# Shaping a nanobody against a stress-response A/B barrel protein

The surface this nanobody covers on its target, a stress-response A/B barrel domain-containing protein, is mostly helical. It mixes polar glutamine, lysine and serine side chains with nonpolar leucine, tryptophan, methionine and proline. Every structure here, and every verdict on whether binding rises, falls or holds, is computed rather than measured.

Target sequence: MPSPEPNYTISMIVHTFAFRWKPEATQDQKDRALTEIRALQGQIPGLLETMAGVNISPRSQGYELGGVMKFADKAALDAYSDHPVHQKLLSWLMPLINPIEVDFEA

Starting nanobody: QVQLVETGGGLVQPGGSLKLSCAASGSTSRILLMGWYRQAPGKQRELVATMTKAGATNSEDSVKGRFTISRDNAKNTVYLQMNSLKPEDTAVYYCNAFFTRGYVEEYWGQGTQVTVSS

The predicted pose of the binder on its target:
């Protein structure tokens, strides 16, 4: 008997990130970052899901904020880079963080 | 690698104006954000204003409405227009750029002195 067809799932682009904070970052700035990252949902074309929060892992290596953004495709992820809402966030956030990113298809 | 050169500092009376320039040269295509910091004697360096490659800006509350960051992309140059200067604006002003080559790096100019005094 022939084998059944493989079961394929629909995939997307998962953008994950985490921040270590520079010493000068204040708690108000950390709270603002979390709020503004969550608020990206609904403002970015092709952004399907956004989750972000404070890192609770005992194996954090100093990364205190983490997040996940799910994009419909690679083009949507690429367009996010230059989107005005994202750019406004970067204008004040980038100087306060040391980020790491992991992007994958899922 | 990138070099950043600041110009335009000087001595000015309270209420006066200056325009600082920061020219970037070298491998400038990967600049994410450029900005200005300042450091007064005995104080820590503080952010003044930033601009992203797409033109989004941020500035410190104490300079809003008085300082404006702008750019000339053809010259890879960012400017800081400083109006209504006060003695507390006296500092060395540094240009800064954030780059990516798989990770984020910061590059700094050597600074330009701004002195606001009667």
């Amino acid at each position: 008997m022939p084998s059944p067809e493989p079961n394929y799932t629909i995939s997307m682009i998962v953008h994950t990130f985490a921040f270590r904070w520079k010493p000068e970052a204040t708690q108000d700035q950390k709270d603002r970052a979390l709020t503004e990252i969550r608020a990206l949902q609904g403002q970015i074309p092709g952004l399907l899901e956004t989750m972000a929060g404070v890192n609770i892992s005992p194996r954090s290596q100093g990364y205190e904020l983490g997040g996940v953004m799910k994009f419909a495709d690679k083009a949507a992820l690429d367009a996010y880079s230059d989107h005005p809402v994202h750019q406004k966030l970067l204008s004040w956030l980038m100087p306060l963080i040391n980020p790491i990113e992991v992007d994958f298809e899922a | 690698q990138v070099q950043l050169v600041e110009t335009g500092g000087g001595l000015v009376q309270p209420g006066g104006s200056l325009k600082l320039s920061c020219a970037a040269s070298g491998s400038t295509s990967r600049i994410l954000l450029m900005g200005w910091y300042r450091q007064a004697p005995g104080k820590q360096r503080e952010l003044v204003a930033t601009m992203t490659k797409a033109g989004a800006t941020n500035s410190e509350d104490s300079v809003k409405g008085r300082f404006t960051i702008s750019r000339d992309n053809a010259k890879n140059t960012v400017y800081l227009q400083m109006n209504s200067l006060k003695p507390e604006d006296t500092a060395v002003y540094y240009c800064n750029a954030f780059f990516t080559r798989g990770y984020v790096e910061e590059y700094w100019g050597q600074g330009t002195q701004v002195t606001v005094s009667s």

Residues are numbered sequentially along each chain, not by an antibody scheme, and all substitutions are in the binder.

At the start, the binder's second recognition loop, CDR2, lies against target Q87, K88, L90, S91 and W92. Binder L33 in CDR1 rests on target S91 and P95. In CDR3, F98 and V104 together cover target M94, P95 and P99, while binder E106 forms a salt bridge with target K22.

## 1. T57Y/V104D

Does T57Y/V104D hurt the nanobody's predicted binding?

Result: Yes, it is predicted to hurt, and the starting design stays. In CDR2, position 57 keeps its backbone hydrogen bond to target K88 but loses the one to S91. Binder D104 leaves target M94 and P99 for N98, plausibly because a carboxylate suits that nonpolar patch poorly. Contact with target L90 also passes from binder T52 to L32. Either substitution could be responsible.

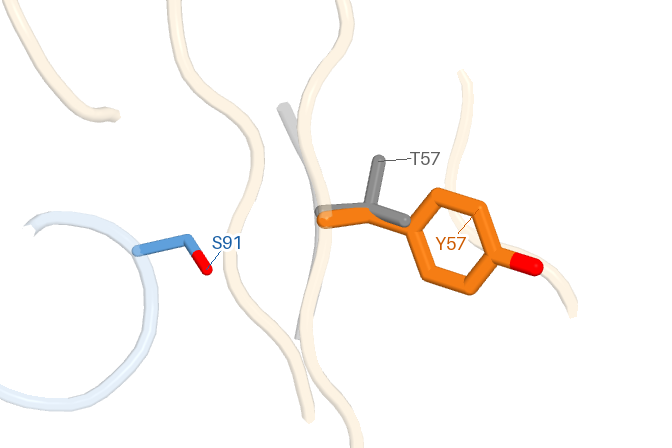
T57Y beside target S91, with the old side chain gray, the new one orange and target residues blue, as in all close-ups. These views use one predicted model apiece and draw its polar contacts as dashes; the text follows the consensus of the predictions, so the two can differ.

## 2. L32I/K53R/N58Y/G102P

Is the L32I/K53R/N58Y/G102P candidate predicted to bind more tightly than the starting design?

Result: Yes, tighter binding is predicted, and all four substitutions carry forward. In CDR1, I32 settles against target M94, which leucine only grazed. In CDR2, Y58 covers target S91 and W92 as asparagine did, but offers a broad aromatic face. Binder R53 still only brushes target Q87, and binder P102 has no lasting contact. Better packing may outweigh the lost bond from binder T57 to target S91, though no substitution is isolated.

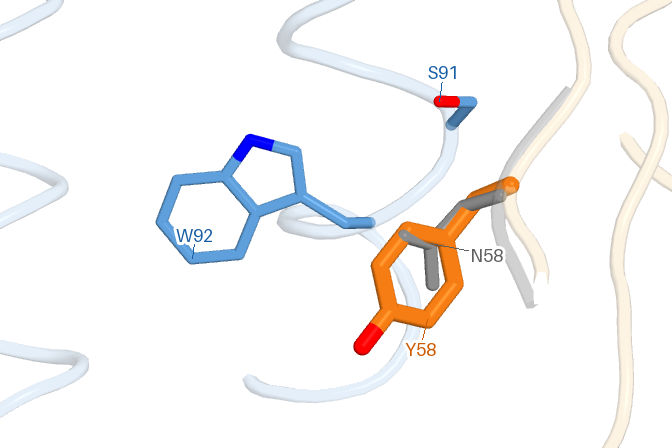
N58Y beside target S91 and W92.

## 3. I32V/L33K/F98W/V104M

Does I32V/L33K/F98W/V104M strengthen the binder's modelled hold on the target?

Result: No, predicted binding gets far weaker, and the candidate is dropped. No reliable bound arrangement emerges, so new contacts cannot be read. The original residues together covered target S91, M94, P95 and P99. Burying lysine's charge on this largely nonpolar surface may be costly, and the larger tryptophan may crowd it.

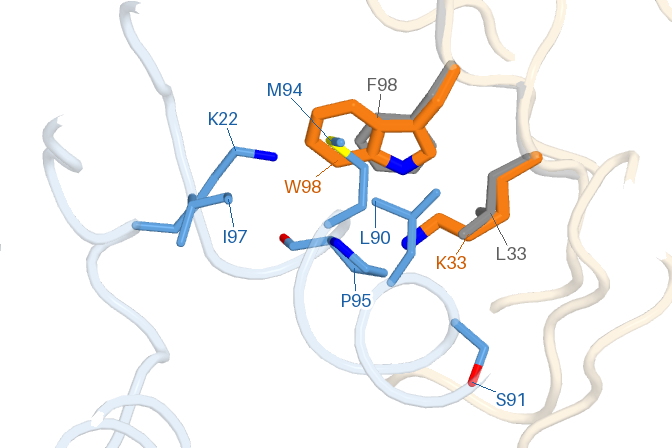
L33K and F98W laid onto the earlier design's pose, with target K22, L90, S91, M94, P95 and I97.

## 4. F99I/R101G

Is F99I/R101G expected to increase affinity for the target?

Result: Yes, an increase is expected, and this becomes the best design so far. Neither CDR3 position touches the target consistently, before or after. Elsewhere, binder R53 gains a salt bridge with target D82. Smaller side chains and a flexible glycine might let the nanobody settle differently, but the contacts do not show how.

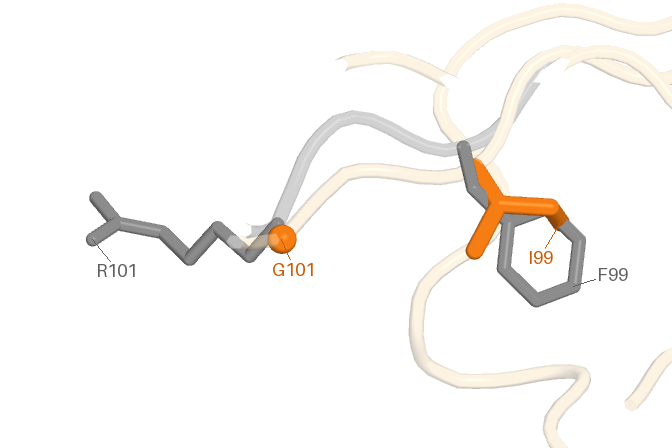
F99I and R101G, with no target residue near enough to draw.

## 5. Y58K/V104L

Does Y58K/V104L hurt computed binding?

Result: Yes, computed binding suffers, so candidate 4 remains the best design so far. Binder K58 still lies on target S91 and W92 but brings a positive charge near target R32, suggesting repulsion. The binder's R53 salt bridge disappears, as does contact between framework L47 and target P95. Binder L104 packs on target M94 and P99, and binder L33 reaches M94 too, apparently without compensating.

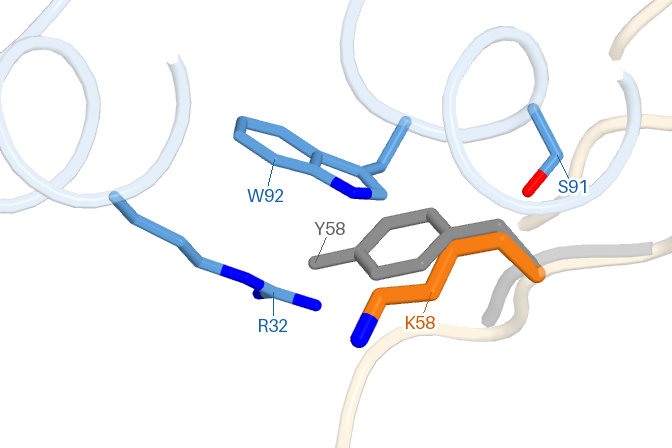
Y58K beside target R32, S91 and W92.

## 6. L33K/Y58L

Is the L33K/Y58L candidate predicted to bind more tightly than the best design so far?

Result: No, it is predicted to bind far less tightly and is set aside. Its placement on the target is uncertain. Previously, binder L33 lay against target S91 and P95, and binder Y58 against target S91 and W92. A second large loss involving L33K suggests that charge fits poorly there, although removing the ring at 58 could contribute.

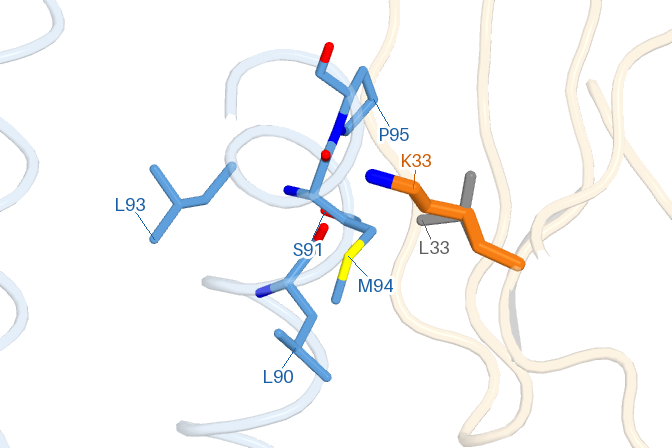
L33K laid onto the earlier design's pose, with target L90, S91, L93, M94 and P95.

## 7. I32R/L33M/A56S/Y58G

Does I32R/L33M/A56S/Y58G strengthen the nanobody's predicted grip?

Result: No, the predicted grip is much weaker, and nothing carries forward. The complex is too uncertain to give new contacts. Arginine puts a charge where binder I32 met nonpolar target M94, and glycine removes the side chain covering target S91 and W92. Both look more disruptive than the milder L33M and A56S, but the four cannot be separated.

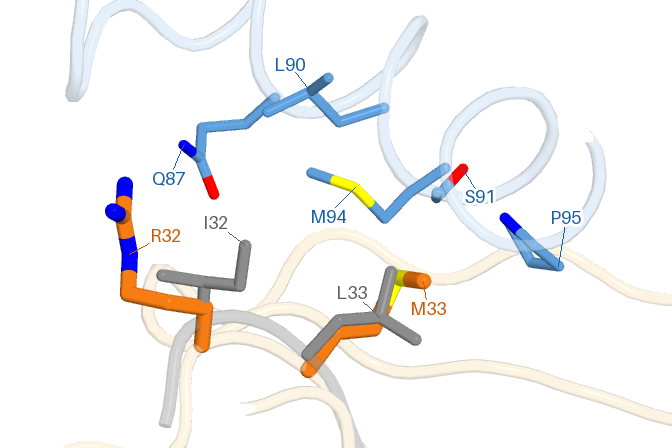
L33M and I32R with target Q87, L90, S91, M94 and P95.

## 8. A56S/Y58N

Is A56S/Y58N expected to raise the binder's affinity?

Result: No, a decrease is expected, and candidate 4 stays. Both CDR2 positions keep their partners: S56 lies on target Q87, and N58 on target S91 and W92. Binder L33 gains target M94, while binder L47 loses target P95. The more polar replacements may pack less effectively, though such similar contacts explain little.

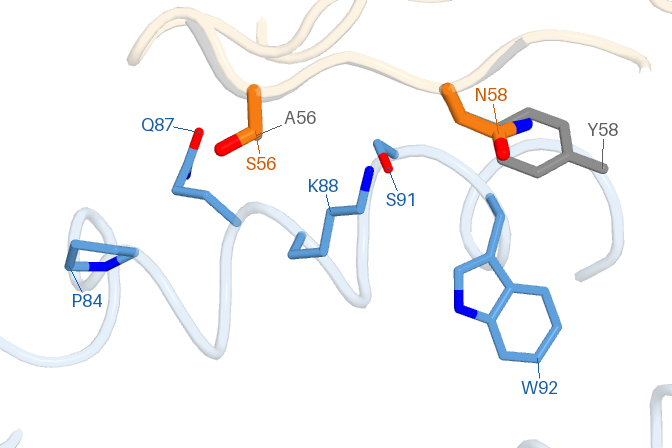
A56S and Y58N with target P84, Q87, K88, S91 and W92.

## 9. T28V/V104I

Does T28V/V104I hurt predicted binding?

Result: No, predicted binding is essentially unchanged, and the substitutions are not kept. Position 28 in CDR1 has no stable target contact with either side chain. Binder I104 rests on target P99, where valine only skimmed M94 and P99, and binder L33 trades target S91 for M94. Position 104 seems to accept a slightly larger nonpolar residue without clear benefit.

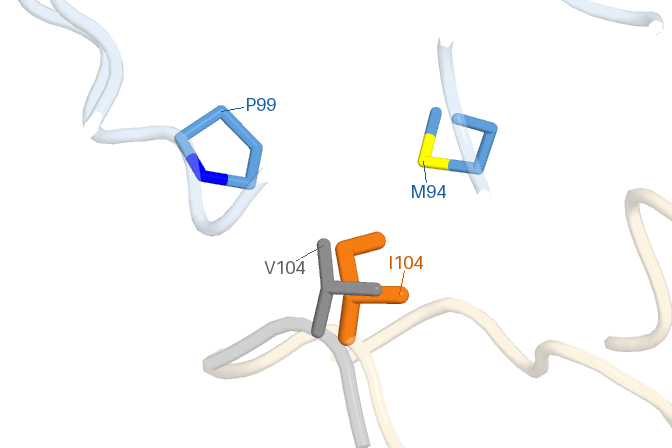
V104I beside target M94 and P99.

## 10. T50E/Y58W

Is the T50E/Y58W candidate computed to bind more tightly than the best design so far?

Result: No, computed binding is far looser, and the candidate is discarded. It finds no dependable position on the target. In CDR2, T50 had hydrogen-bonded to the backbone of target S91. Glutamate is longer, charged and normally unable to donate such a bond, making it a plausible cause. Tryptophan's bulk at 58 may add to the problem.

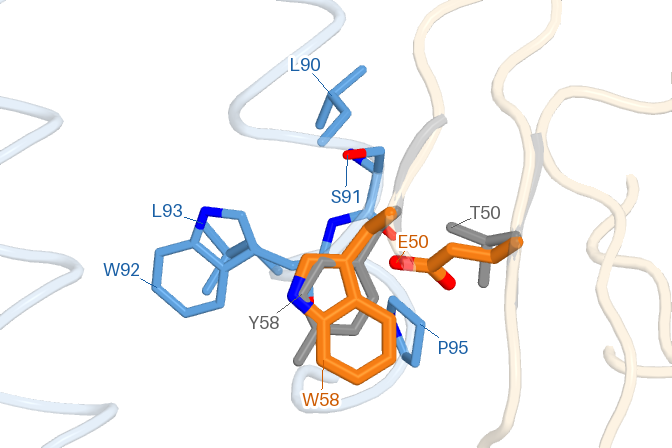
Y58W and T50E laid onto the earlier design's pose, with target L90, S91, W92, L93 and P95.

## 11. A54R/Y58N

Does A54R/Y58N strengthen the modelled hold on the target?

Result: No, modelled binding stays roughly where it was, so candidate 4 is retained. In CDR2, R54 keeps alanine's packing and backbone hydrogen bond with target Q87, and also reaches acidic target D82. Binder N58 keeps target S91 and W92, while binder L47 again loses target P95. Since Y58N accompanies a decline in candidate 8, either arginine offsets a cost here or A56S causes the loss there.

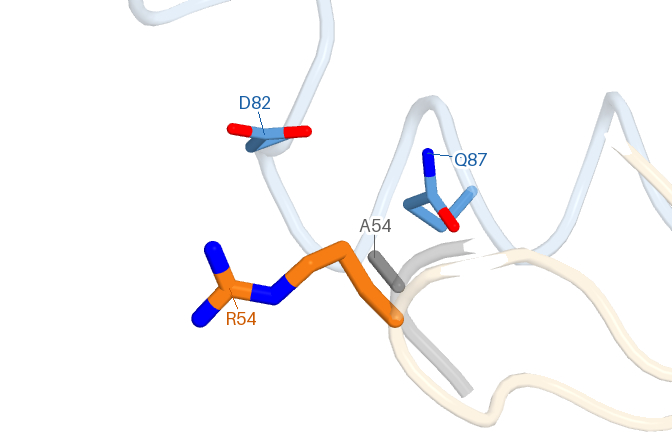
A54R beside target D82 and Q87.

## 12. T52L/A54T

Is T52L/A54T expected to increase affinity?

Result: No, a large decrease is expected, and neither substitution is kept. In CDR2, L52 still packs against target Q87, L90 and S91, but lacks the hydroxyl that bonded to Q87. Binder T54 bonds to that glutamine, yet the backbone bond made by alanine is gone, as is the binder's R53 salt bridge. A new hydrogen bond from binder Y58 to target R32 does not make up the difference. The original geometry around target Q87 probably matters.

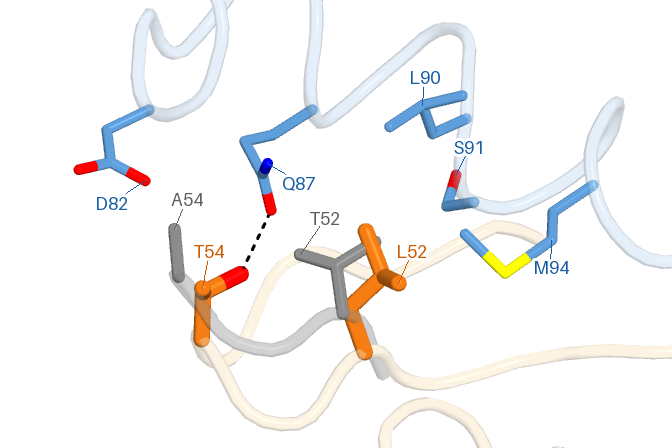
T52L and A54T with target D82, Q87, L90, S91 and M94.

## 13. I32V/Y58G

Does I32V/Y58G hurt the nanobody's computed binding?

Result: Yes, computed binding falls sharply, and candidate 4 stays. Both side chains shrink: binder V32 hardly reaches target M94, and binder G58 only grazes target S91, leaving W92 behind. Binder L33 exchanges target S91 for M94, and binder L47 loses target P95. Lost packing is the likely cost, though its division between the two sites is unknown.

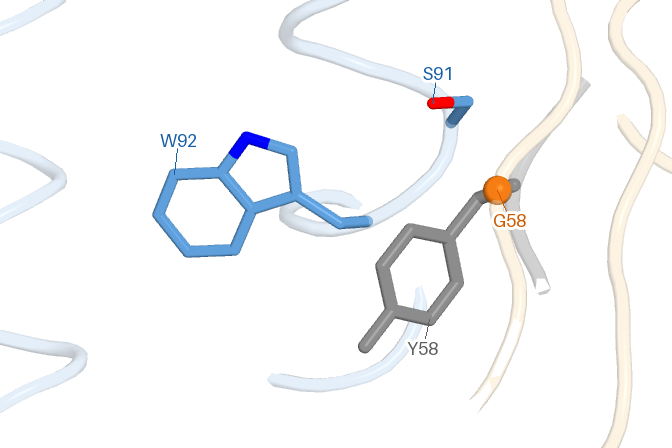
Y58G beside target S91 and W92.

## 14. T50L/F98L

Is the T50L/F98L candidate predicted to bind more tightly than the best design so far?

Result: No, far weaker binding is predicted, and it is dropped. There is no trustworthy complex to inspect. Leucine at 50 cannot reproduce threonine's hydrogen bond to the target S91 backbone, and leucine at 98 lacks the ring that covered target M94 and P95. Either loss might unseat the binder.

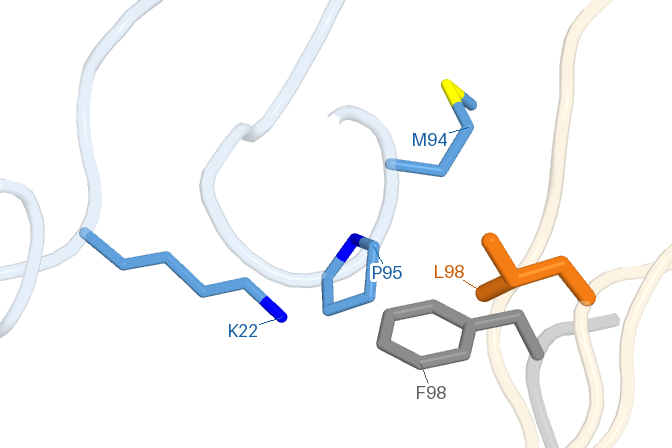
F98L beside target K22, M94 and P95.

## 15. Y58H/T100D

Does Y58H/T100D strengthen the binder's predicted hold?

Result: Yes, predicted binding strengthens, making this the best design so far. Binder H58 keeps an aromatic ring against target S91 and W92, while position 100 in CDR3 has no persistent target contact before or after. The compact, polar ring may fit better, or aspartate may act through loop shape or charge. The unchanged contacts cannot tell us which.

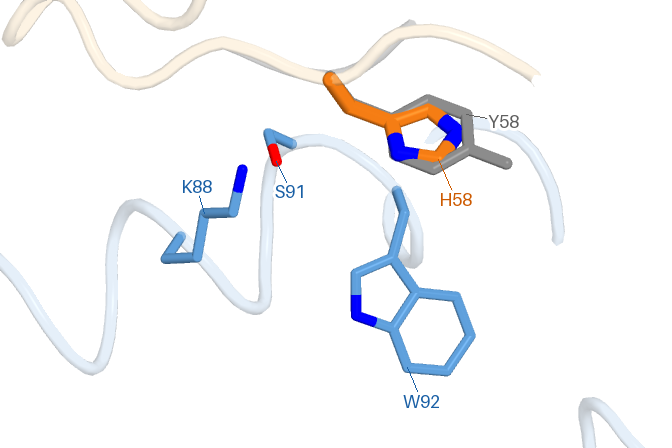
Y58H beside target K88, S91 and W92.

## 16. L33Y/T52S/R53E/H58N

Is L33Y/T52S/R53E/H58N expected to improve affinity for the target?

Result: No, a steep drop is expected, and candidate 15 stays. With no credible bound structure, only the old contacts offer clues. Tyrosine may be too large where binder L33 met target S91 and M94. Serine removes a methyl group from the residue packed on target Q87, L90 and S91. Glutamate at 53 could repel nearby target D82, and asparagine at 58 gives up the ring.

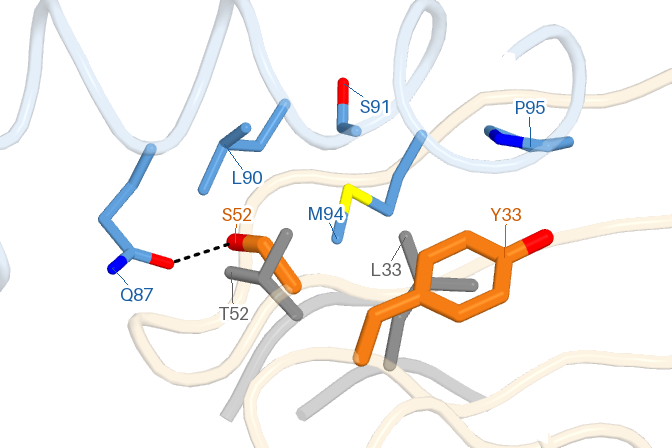
T52S and L33Y with target Q87, L90, S91, M94 and P95.

## 17. T50M/A54Y

Does T50M/A54Y hurt modelled binding?

Result: Yes, modelled binding weakens, and the pair is not kept. Binder M50 loses the hydrogen bond to the target S91 backbone and only brushes S91 and P95. Binder Y54 packs on target D82 and Q87 and bonds to D82, but gives up the backbone bond to Q87. These gains, along with binder L33 reaching target P95, seem worth less than the bonds lost.

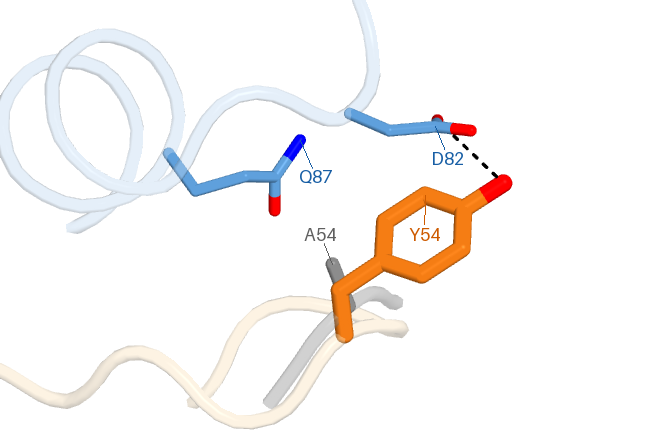
A54Y beside target D82 and Q87.

## 18. R53Y/A54H/T57Y/H58W

Is the R53Y/A54H/T57Y/H58W candidate predicted to bind more tightly than the best design so far?

Result: No, it is predicted to bind less tightly and is set aside. Binder Y57 keeps the backbone bond to target K88, and binder W58 still covers target S91 and W92. However, binder H54 swaps the backbone bond to target Q87 for a bond to D82, binder Y53 has no regular partner, and binder T52 loses target L90. The added bulk may shift CDR2 along the helix.

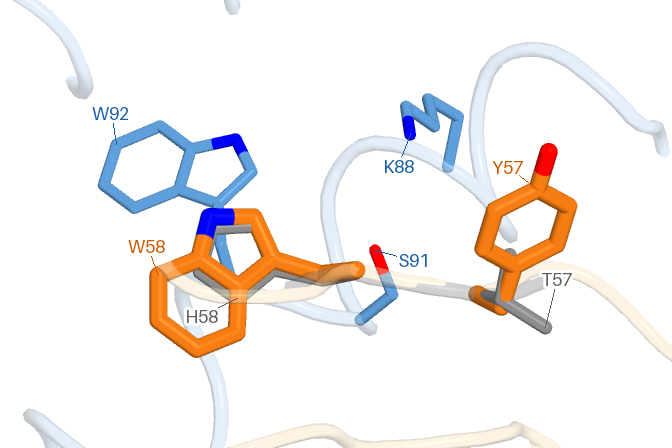
H58W and T57Y with target K88, S91 and W92.

## What this target wants from a binder

The best design overall is candidate 15, predicted to bind far better than the starting nanobody. Relative to the start, it carries L32I/K53R/N58H/F99I/T100D/R101G/G102P.

Final sequence: QVQLVETGGGLVQPGGSLKLSCAASGSTSRIILMGWYRQAPGKQRELVATMTRAGATHSEDSVKGRFTISRDNAKNTVYLQMNSLKPEDTAVYYCNAFIDGPYVEEYWGQGTQVTVSS

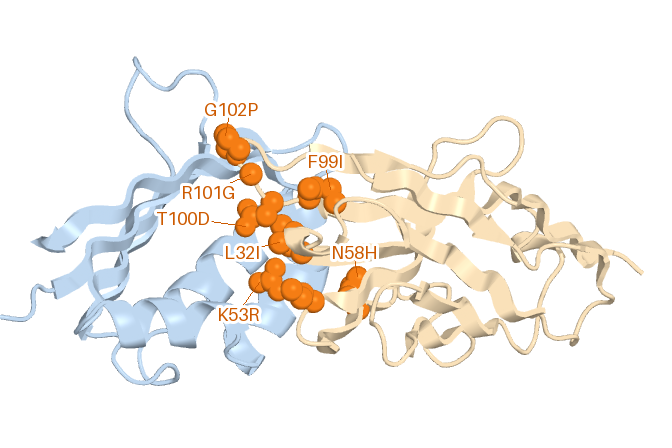
The whole final complex, with the target pale blue, the binder pale orange and side chains that differ from the start as orange spheres.

The final interface is modelled with confidence, but substitutions always come in groups, so lessons about single positions are inferences.

The predictions favor a CDR2 that hydrogen-bonds closely to the target helix. Binder T50 bonds to the target S91 backbone, binder T52 and the A54 backbone to target Q87, and the binder T57 backbone to target K88. This suggests threonine at 50 and 52, and a residue at 54 that preserves the backbone bond, as alanine and arginine do. At 58, histidine or tyrosine over target S91 and W92 features in the best designs.

Beside this polar network, the predictions favor well-fitted nonpolar side chains: binder I32, L33, L47, F98 and V104 around target S91, M94, P95 and P99. Acidic binder E106 adds a salt bridge with target K22.

They disfavor candidates that put charge at binder positions 32, 33, 50 or 104, put lysine, glycine or tryptophan at 58, resize L33 or F98, or trade the threonine hydroxyls at 50 and 52 for nonpolar bulk.